# Reading the interface of a minibinder for sorbitol PTS EIIA

Target, a putative sorbitol PTS EIIA protein from Staphylococcaceae: MYKTIIKEFGSMASAFKEDNLFVLFGTSAPEELKDISYIHEVQESNTNFNLNKVSKLIVNDKEFEVEKVGSEAHGNLIELGHISVYLNNNDILPGAISIKGSELPDLDKGDILIFE

Starting minibinder, 72 residues: MSNRERSMKRKMGRIIAAGLQLAGHTKEQFLAMTPDEILAAASRTDGGALFKRYFKNKEELHAAVIRALRER

Predicted structure:
């Protein structure tokens, strides 16, 4: 389990929803990448957490099945808090995951995300 | 092209340049790249996913990224 909270986001972060993705980045994000990212701070994470074994993403009370995990996504999430989340996509970046659903959740400051 | 449009293209160039440097390429490597090479590299970044929304072609993207790298 990896639990995190949205602290802030850039002016362009929500624009990616039209392209069926959103970007998470930890508080160490370069300033330019903060503009396109939802900045989050980890609240709780199991020492044996492995994104490659995650089956769902929970945003507040909404659950999404994780159907694909990119080869670099776990390392980027652990080291930088960086992950891109695509909706219903079979052709994702190595640092990304794909979730199943009808639409991406809207994200705002204070929202809770759980990978489990 | 309007001032808002020009400013947005410069901002996107800076975002893509930051993504490329985060991926581990040196500034000198990117400054030597052709438009085709920059397009391929940028397509693997988060900002590059929006390339077609902001740039007419790979040459325009290339110019914006090179400009941003020289400013860093």
């Amino acid at each position: 389990m990896y639990k995190t909270i949205i602290k802030e986001f850039g002016s362009m972060a929500s624009a990616f929803k039209e392209d069926n993705l959103f970007v998470l980045f930890g508080t160490s994000a370069p300033e330019e990448l903060k503009d396109i990212s939802y900045i989050h701070e980890v609240q709780e994470s199991n020492t044996n957490f492995n994104l490659n074994k995650v089956s769902k993403l929970i945003v507040n009370d909404k659950e999404f099945e994780v159907e694909k995990v990119g080869s670099e996504a776990h390392g980027n999430l652990i080291e930088l808090g960086h992950i891109s989340v695509y909706l219903n996509n079979n052709d994702i970046l190595p640092g990304a995951i794909s979730i199943k659903g009808s639409e991406l959740p809207d994200l705002d400051k204070g929202d809770i995300l759980i990978f489990e | 092209m309007s001032n808002r449009e020009r400013s947005m293209k410069r901002k996107m160039g800076r975002i893509i340049a930051a993504g490329l440097q985060l991926a581990g390429h040196t500034k000198e490597q990117f400054l030597a790249m052709t438009p085709d090479e920059i397009l391929a590299a940028a397509s693997r970044t988060d900002g590059g996913a929006l390339f077609k929304r902001y740039f007419k072609n790979k040459e325009e993207l290339h110019a914006a990224v090179i400009r941003a790298l020289r400013e860093r």

At the site, binder helix 1 lies against target Met12, Phe25, Glu32, Asp35 and Ile36. Binder helix 4 meets target Phe16, Glu18, Asp19, Val23, His82 and Ser84.

All structures and outcomes here are computed, and none has been confirmed by experiment. Each round mutates the incumbent, the best design so far, and is compared with it. Mutations always refer to the binder.

## Round 1: p.Lys11His

True or false: relative to the starting design, p.Lys11His would favor binding.

Prediction: False; binding should be about the same.

Binder Lys11, on helix 1, rests against target Met12 and forms a salt bridge with target Asp35. Histidine gives up the methionine contact but touches and hydrogen-bonds to the aspartate, which may be an adequate substitute. The starting design remains the incumbent.

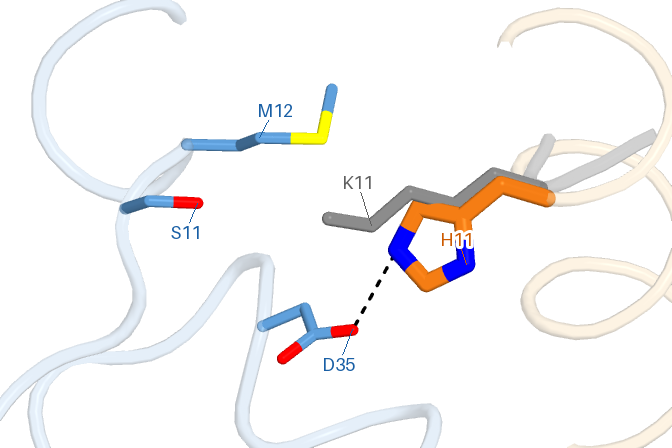
The p.Lys11His site, with the old side chain gray, the new one orange, and target Ser11, Met12 and Asp35 blue. In every panel, a dashed line is a polar contact in that particular model; the text goes by what most predictions agree on, which may be fewer bonds.

## Round 2: p.Arg53Leu

How does p.Arg53Leu alter the way the binder recognizes the target?

Prediction: Modelled recognition worsens.

Binder Arg53, on helix 4, forms salt bridges with target Glu18 and Asp19. Leucine has no charge to offer this acidic pair, a likely reason for the decline, though the variant cannot be placed reliably on the target. Arginine stays.

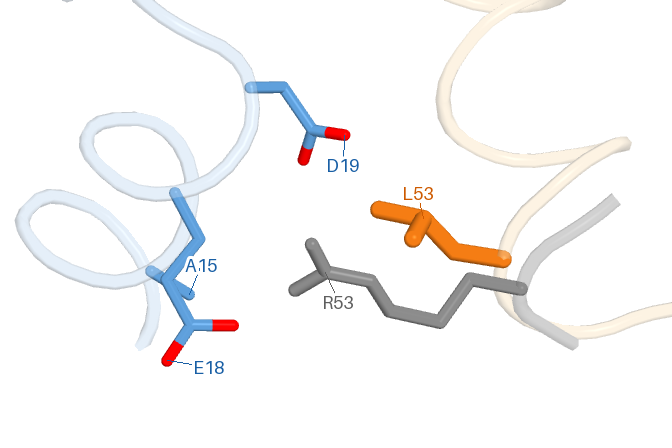
The p.Arg53Leu variant laid onto the earlier pose, beside target Ala15, Glu18 and Asp19.

## Round 3: p.Lys11Leu + p.Arg14Tyr

Should p.Lys11Leu + p.Arg14Tyr bind worse than the incumbent?

Prediction: Yes, weaker binding is expected.

On binder helix 1, Lys11 pairs with target Asp35, while Arg14 only grazes target Glu32. The variant's contacts are uncertain. Removing positive charges beside these acids may be costly, but neither mutation is tested alone, and both are dropped.

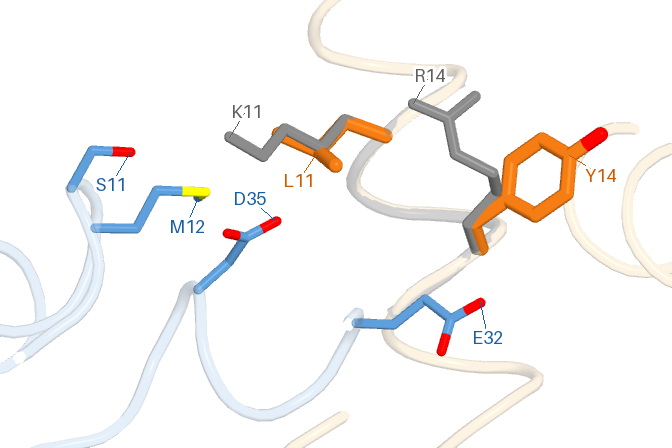
The p.Lys11Leu + p.Arg14Tyr variant overlaid on the earlier pose, with target Met12, Glu32 and Asp35.

## Round 4: p.Arg53His

Would you keep p.Arg53His or drop it?

Prediction: Drop it; predicted binding suffers.

Histidine is shorter than arginine and mostly uncharged at neutral pH, so it probably cannot sustain the salt bridges to target Glu18 and Asp19. No dependable arrangement of the complex emerges to confirm this.

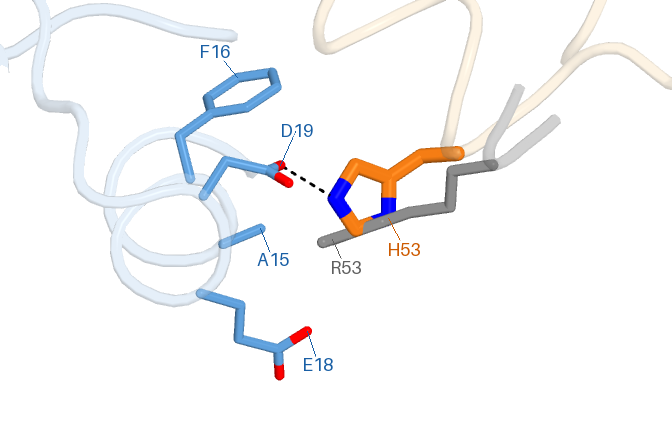
The p.Arg53His site with target Ala15, Phe16, Glu18 and Asp19.

## Round 5: p.Asp46Glu

What is the expected affinity change for p.Asp46Glu?

Prediction: A large increase.

Binder Asp46, on helix 4, sits against target Val23 and hydrogen-bonds to target His82 and Ser84. Glutamate keeps the same partners, so the contacts alone do not explain the gain. Its extra methylene may let the carboxylate reach them with better geometry. This variant becomes the incumbent.

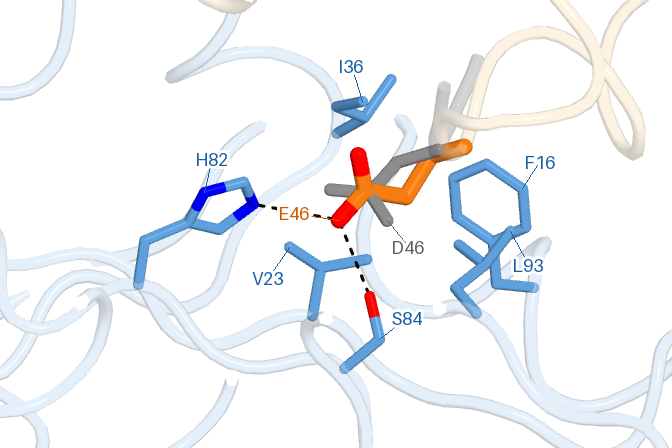
The p.Asp46Glu site among target residues including Val23, His82, Ser84 and Leu93.

## Round 6: p.Ile15Met + p.Leu22Lys

Would p.Ile15Met + p.Leu22Lys hurt how this binder sticks to the target?

Prediction: Yes, it is predicted to hurt badly.

In the incumbent, binder Ile15 nestles against target Glu32 and Ile36, and binder Leu22 against target Phe25 and Leu80. Lysine brings a charge to a nonpolar patch, and methionine replaces a branched side chain with a more flexible one. Either could be responsible, and the variant's placement is unresolved. Neither is kept.

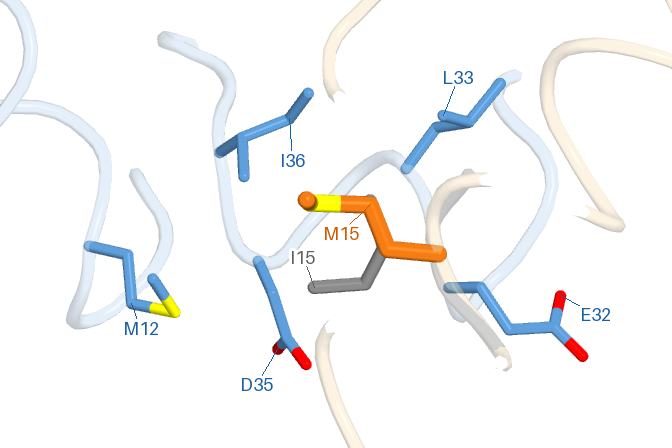
The p.Ile15Met mutation superimposed on the earlier pose, near target Glu32, Leu33 and Ile36.

## Round 7: p.Arg72Pro

True or false: relative to the incumbent, p.Arg72Pro would favor binding.

Prediction: False; computed binding is essentially unaffected.

Arg72, the binder's last residue, forms a salt bridge with target Glu32, whereas proline makes no lasting contact. A bridge from a potentially mobile chain end seems to contribute little. The incumbent stands.

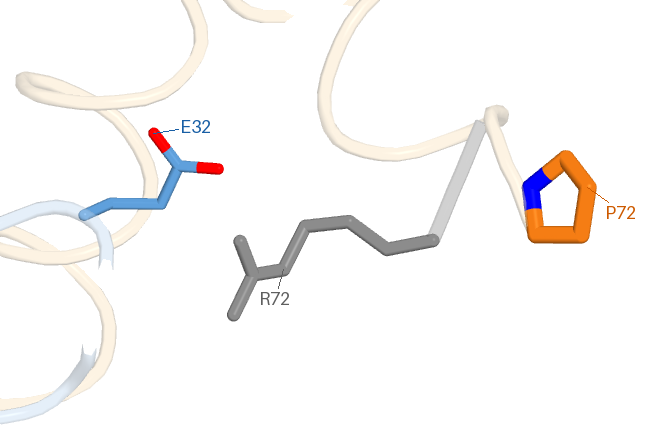
The p.Arg72Pro site and target Glu32.

## Round 8: p.Arg53Tyr

How does p.Arg53Tyr alter recognition of the target?

Prediction: Modelled recognition worsens sharply.

In this incumbent, binder Arg53 lies along target Glu18 and forms salt bridges with both it and Asp19. Tyrosine offers bulk and a hydroxyl but no positive charge, the same lack suspected with leucine and histidine. Its contacts cannot be assigned with confidence, and it is discarded.

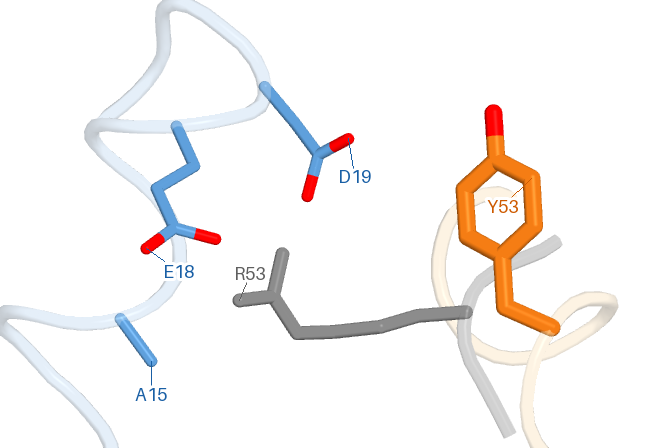
The p.Arg53Tyr site with target Ala15, Glu18 and Asp19.

## Round 9: p.Arg44Phe + p.Glu46Tyr

Should p.Arg44Phe + p.Glu46Tyr bind worse than the incumbent?

Prediction: Yes, far weaker binding is expected.

Binder Arg44, on helix 3, just brushes target Leu93 and Pro94, while binder Glu46 hydrogen-bonds to target His82 and Ser84. Losing the carboxylate looks the likelier problem, but this round cannot separate the mutations and yields no trustworthy pose. Both are dropped.

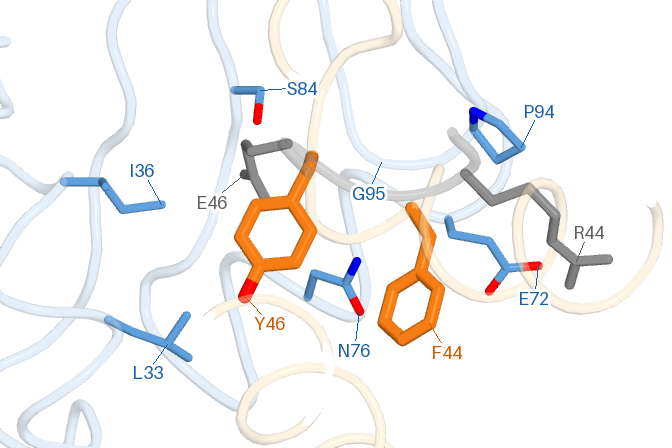
The p.Arg44Phe + p.Glu46Tyr sites with target residues including Ile36, Glu72, Ser84 and Pro94.

## Round 10: p.Ile15Arg

Would you keep p.Ile15Arg or drop it?

Prediction: Drop it; predicted binding suffers greatly.

Binder Ile15 fits against target Glu32 and Ile36. Despite the nearby acid, this spot probably calls for compact nonpolar packing, which a long, charged arginine supplies poorly. Where the arginine would settle remains unclear.

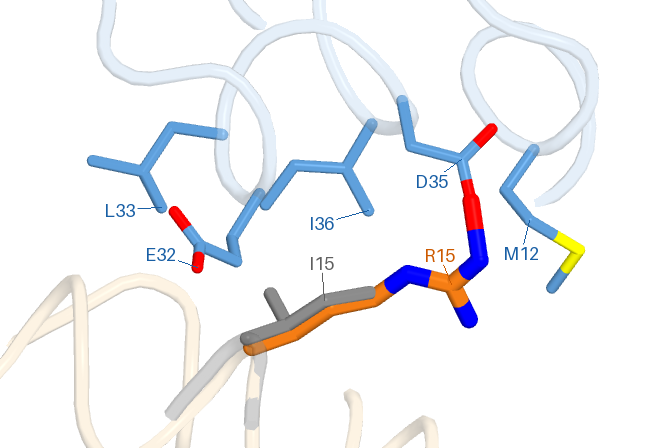
The p.Ile15Arg site with target Met12, Glu32, Leu33, Asp35 and Ile36.

## Round 11: p.Lys11Arg + p.Ala18Leu

What is the expected affinity change for p.Lys11Arg + p.Ala18Leu?

Prediction: A large decrease.

Binder Arg11 preserves the salt bridge to target Asp35 but loses lysine's contact with target Met12. Binder Ala18 touches target Glu32; leucine instead reaches target Pro30 and Leu33. Elsewhere, binder Ala49 picks up target Asp19. These contacts do not readily explain the loss, although the bulkier leucine might disturb the seating of helix 1. The incumbent stays.

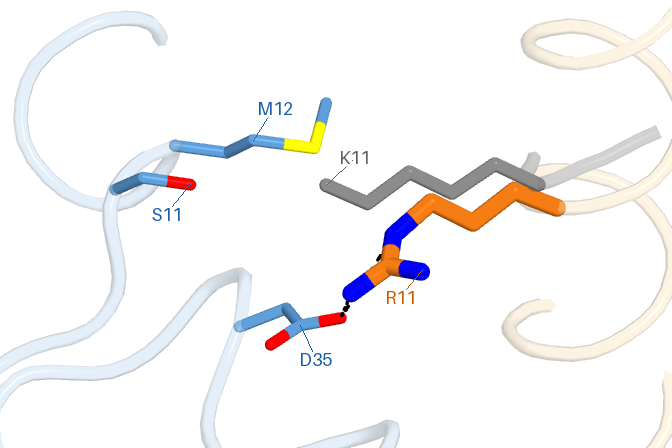
The p.Lys11Arg site with target Ser11, Met12 and Asp35.

## Round 12: p.Glu46Tyr

Would p.Glu46Tyr alone hurt how the binder sticks?

Prediction: Yes, it is predicted to hurt severely.

Tyrosine leans on target Leu33, Ile36 and His82, with a backbone hydrogen bond to that histidine, but lacks glutamate's contacts with target Val23 and Ser84. Binder Leu22 and Arg53 gain packing against target Pro30 and Asp19, respectively, while binder Ala49 leaves target Phe16. The new packing apparently cannot replace a well-placed carboxylate, which could also suffice to explain round 9. Glutamate stays.

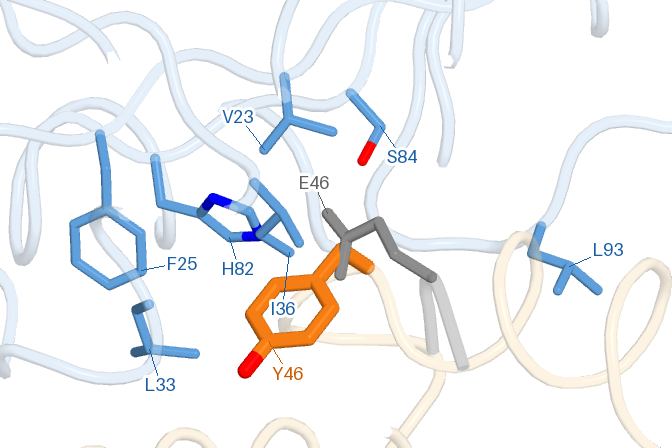
The p.Glu46Tyr site with target residues including Val23, Leu33, Ile36, His82 and Ser84.

## Round 13: p.Leu50Phe + p.Arg53Gln

True or false: relative to the incumbent, p.Leu50Phe + p.Arg53Gln would favor binding.

Prediction: False; it should strongly disfavor binding.

Binder Phe50 retains leucine's contact with target Phe16 and adds target Ile36, and binder Glu46 gains target Phe16 and Leu93. Binder Gln53, however, loses arginine's salt bridges and only skims target Asp19. Lost charge would fit the other results at position 53, though phenylalanine may share the blame. Neither is kept.

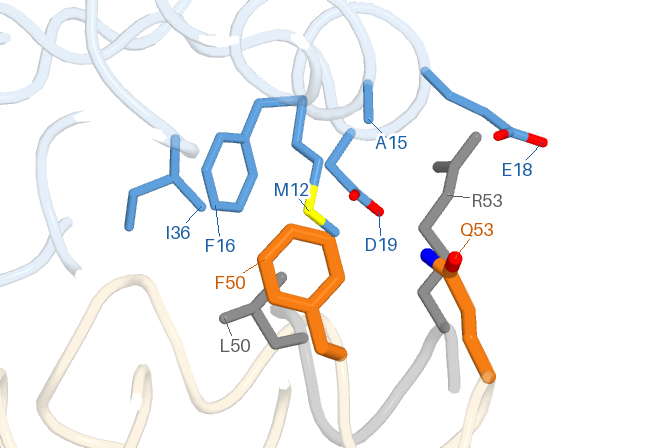
The p.Leu50Phe + p.Arg53Gln sites with target Phe16, Glu18, Asp19 and Ile36.

## Round 14: p.Leu22Val + p.Ala49Ile

How does p.Leu22Val + p.Ala49Ile alter recognition of the target?

Prediction: Modelled recognition improves greatly.

At binder position 22, valine trades leucine's contacts with target Phe25 and Leu80 for Pro30 and Leu33. At binder position 49, alanine touches only target Phe16, while isoleucine also reaches Asp19 and Leu21. Binder Glu46 gains target Leu93 as well. Fuller nonpolar packing under helix 4 is a plausible cause, but neither mutation can be credited alone. Both enter the new incumbent.

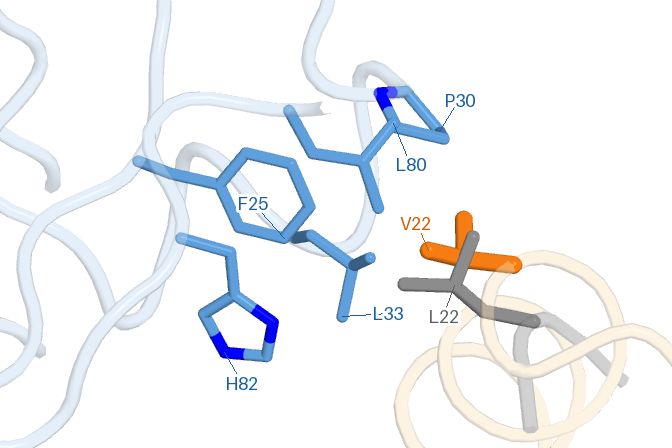
The p.Leu22Val site with target Phe25, Pro30, Leu33 and Leu80.

## Round 15: p.Met12Val

Should p.Met12Val bind worse than the incumbent?

Prediction: No, binding is expected to be about the same.

Binder Met12 rests on the target's own Met12, which the shorter valine scarcely reaches. Binder Ile15 now touches that target methionine, perhaps compensating. The mutation is not carried forward.

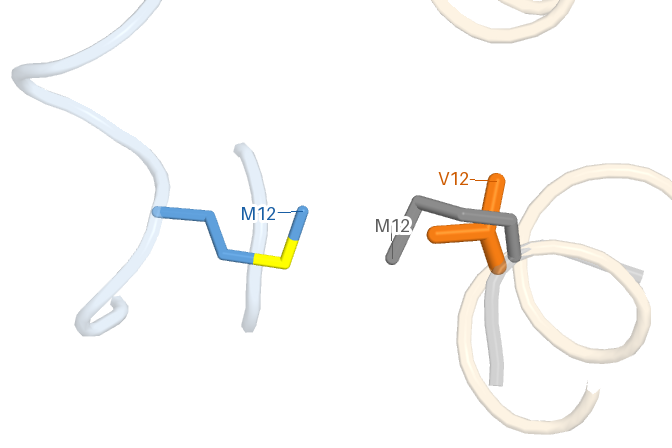
The binder's p.Met12Val site beside target Met12.

## Round 16: p.Phe30Leu

Would you keep p.Phe30Leu or drop it?

Prediction: Keep it; predicted binding improves.

Binder position 30, on helix 2, makes no persistent target contact with either side chain. The effect is presumably indirect: binder Val22 gains contact with target Phe25, perhaps because the binder's helices settle differently. This variant becomes the incumbent.

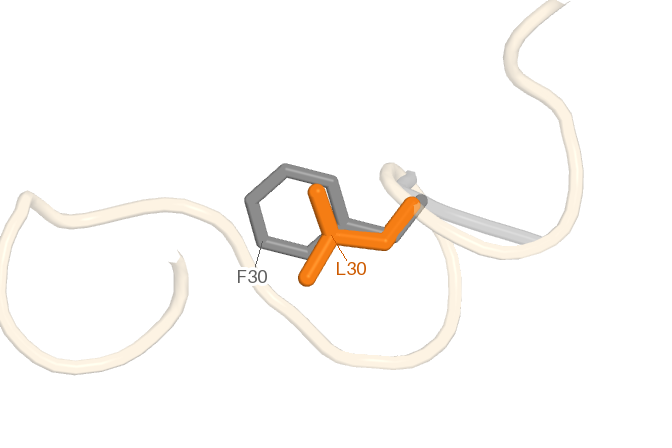
The p.Phe30Leu site, with no target residue near enough to draw.

## The best design

The final incumbent carries p.Leu22Val + p.Phe30Leu + p.Asp46Glu + p.Ala49Ile. It is predicted to bind far better than the start, with a confidently modelled interface.

Its sequence: MSNRERSMKRKMGRIIAAGLQVAGHTKEQLLAMTPDEILAAASRTEGGILFKRYFKNKEELHAAVIRALRER

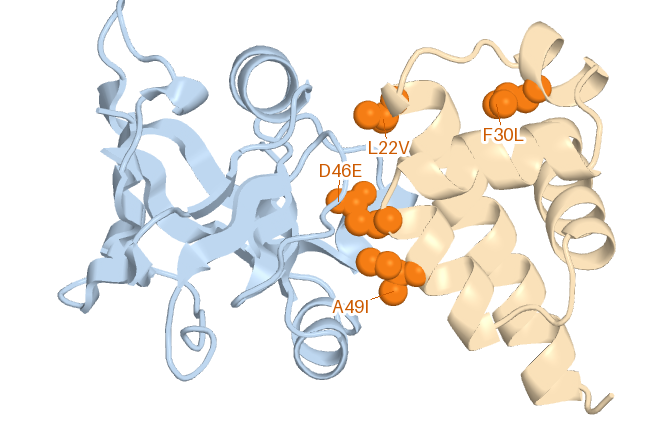
The whole final complex, with the target pale blue, the binder pale orange and side chains that differ from the start as orange spheres.

## What this target wants from a binder

On binder helix 4, the predictions favor two charged anchors. Glu46 hydrogen-bonds to target His82 and Ser84 and far outranks aspartate or tyrosine. Arg53 pairs with target Asp19, and in earlier designs Glu18 too; every variant replacing it fares worse. Between them, nonpolar Ile49 and Leu50 cover target Phe16.

On binder helix 1, the favored design uses compact nonpolar residues: Ile15 against target Glu32 and Ile36, Ala18 against target Glu32 and Leu33, and Val22 against target Phe25, Pro30 and Leu33. Binder Val22 and Ile49 are supported only as a pair. Binder position 11 accepts lysine or histidine as a polar partner for target Asp35. Away from the interface, binder position 30 favors leucine over phenylalanine, while binder Met12 and Arg72 each tolerate the one replacement tried.

The predictions argue against removing either anchor's charge or placing arginine at binder position 15. Lysine at 22 and leucine at 18 are also suspect, though tested only in combinations. Added contacts alone are no assurance of better predicted binding.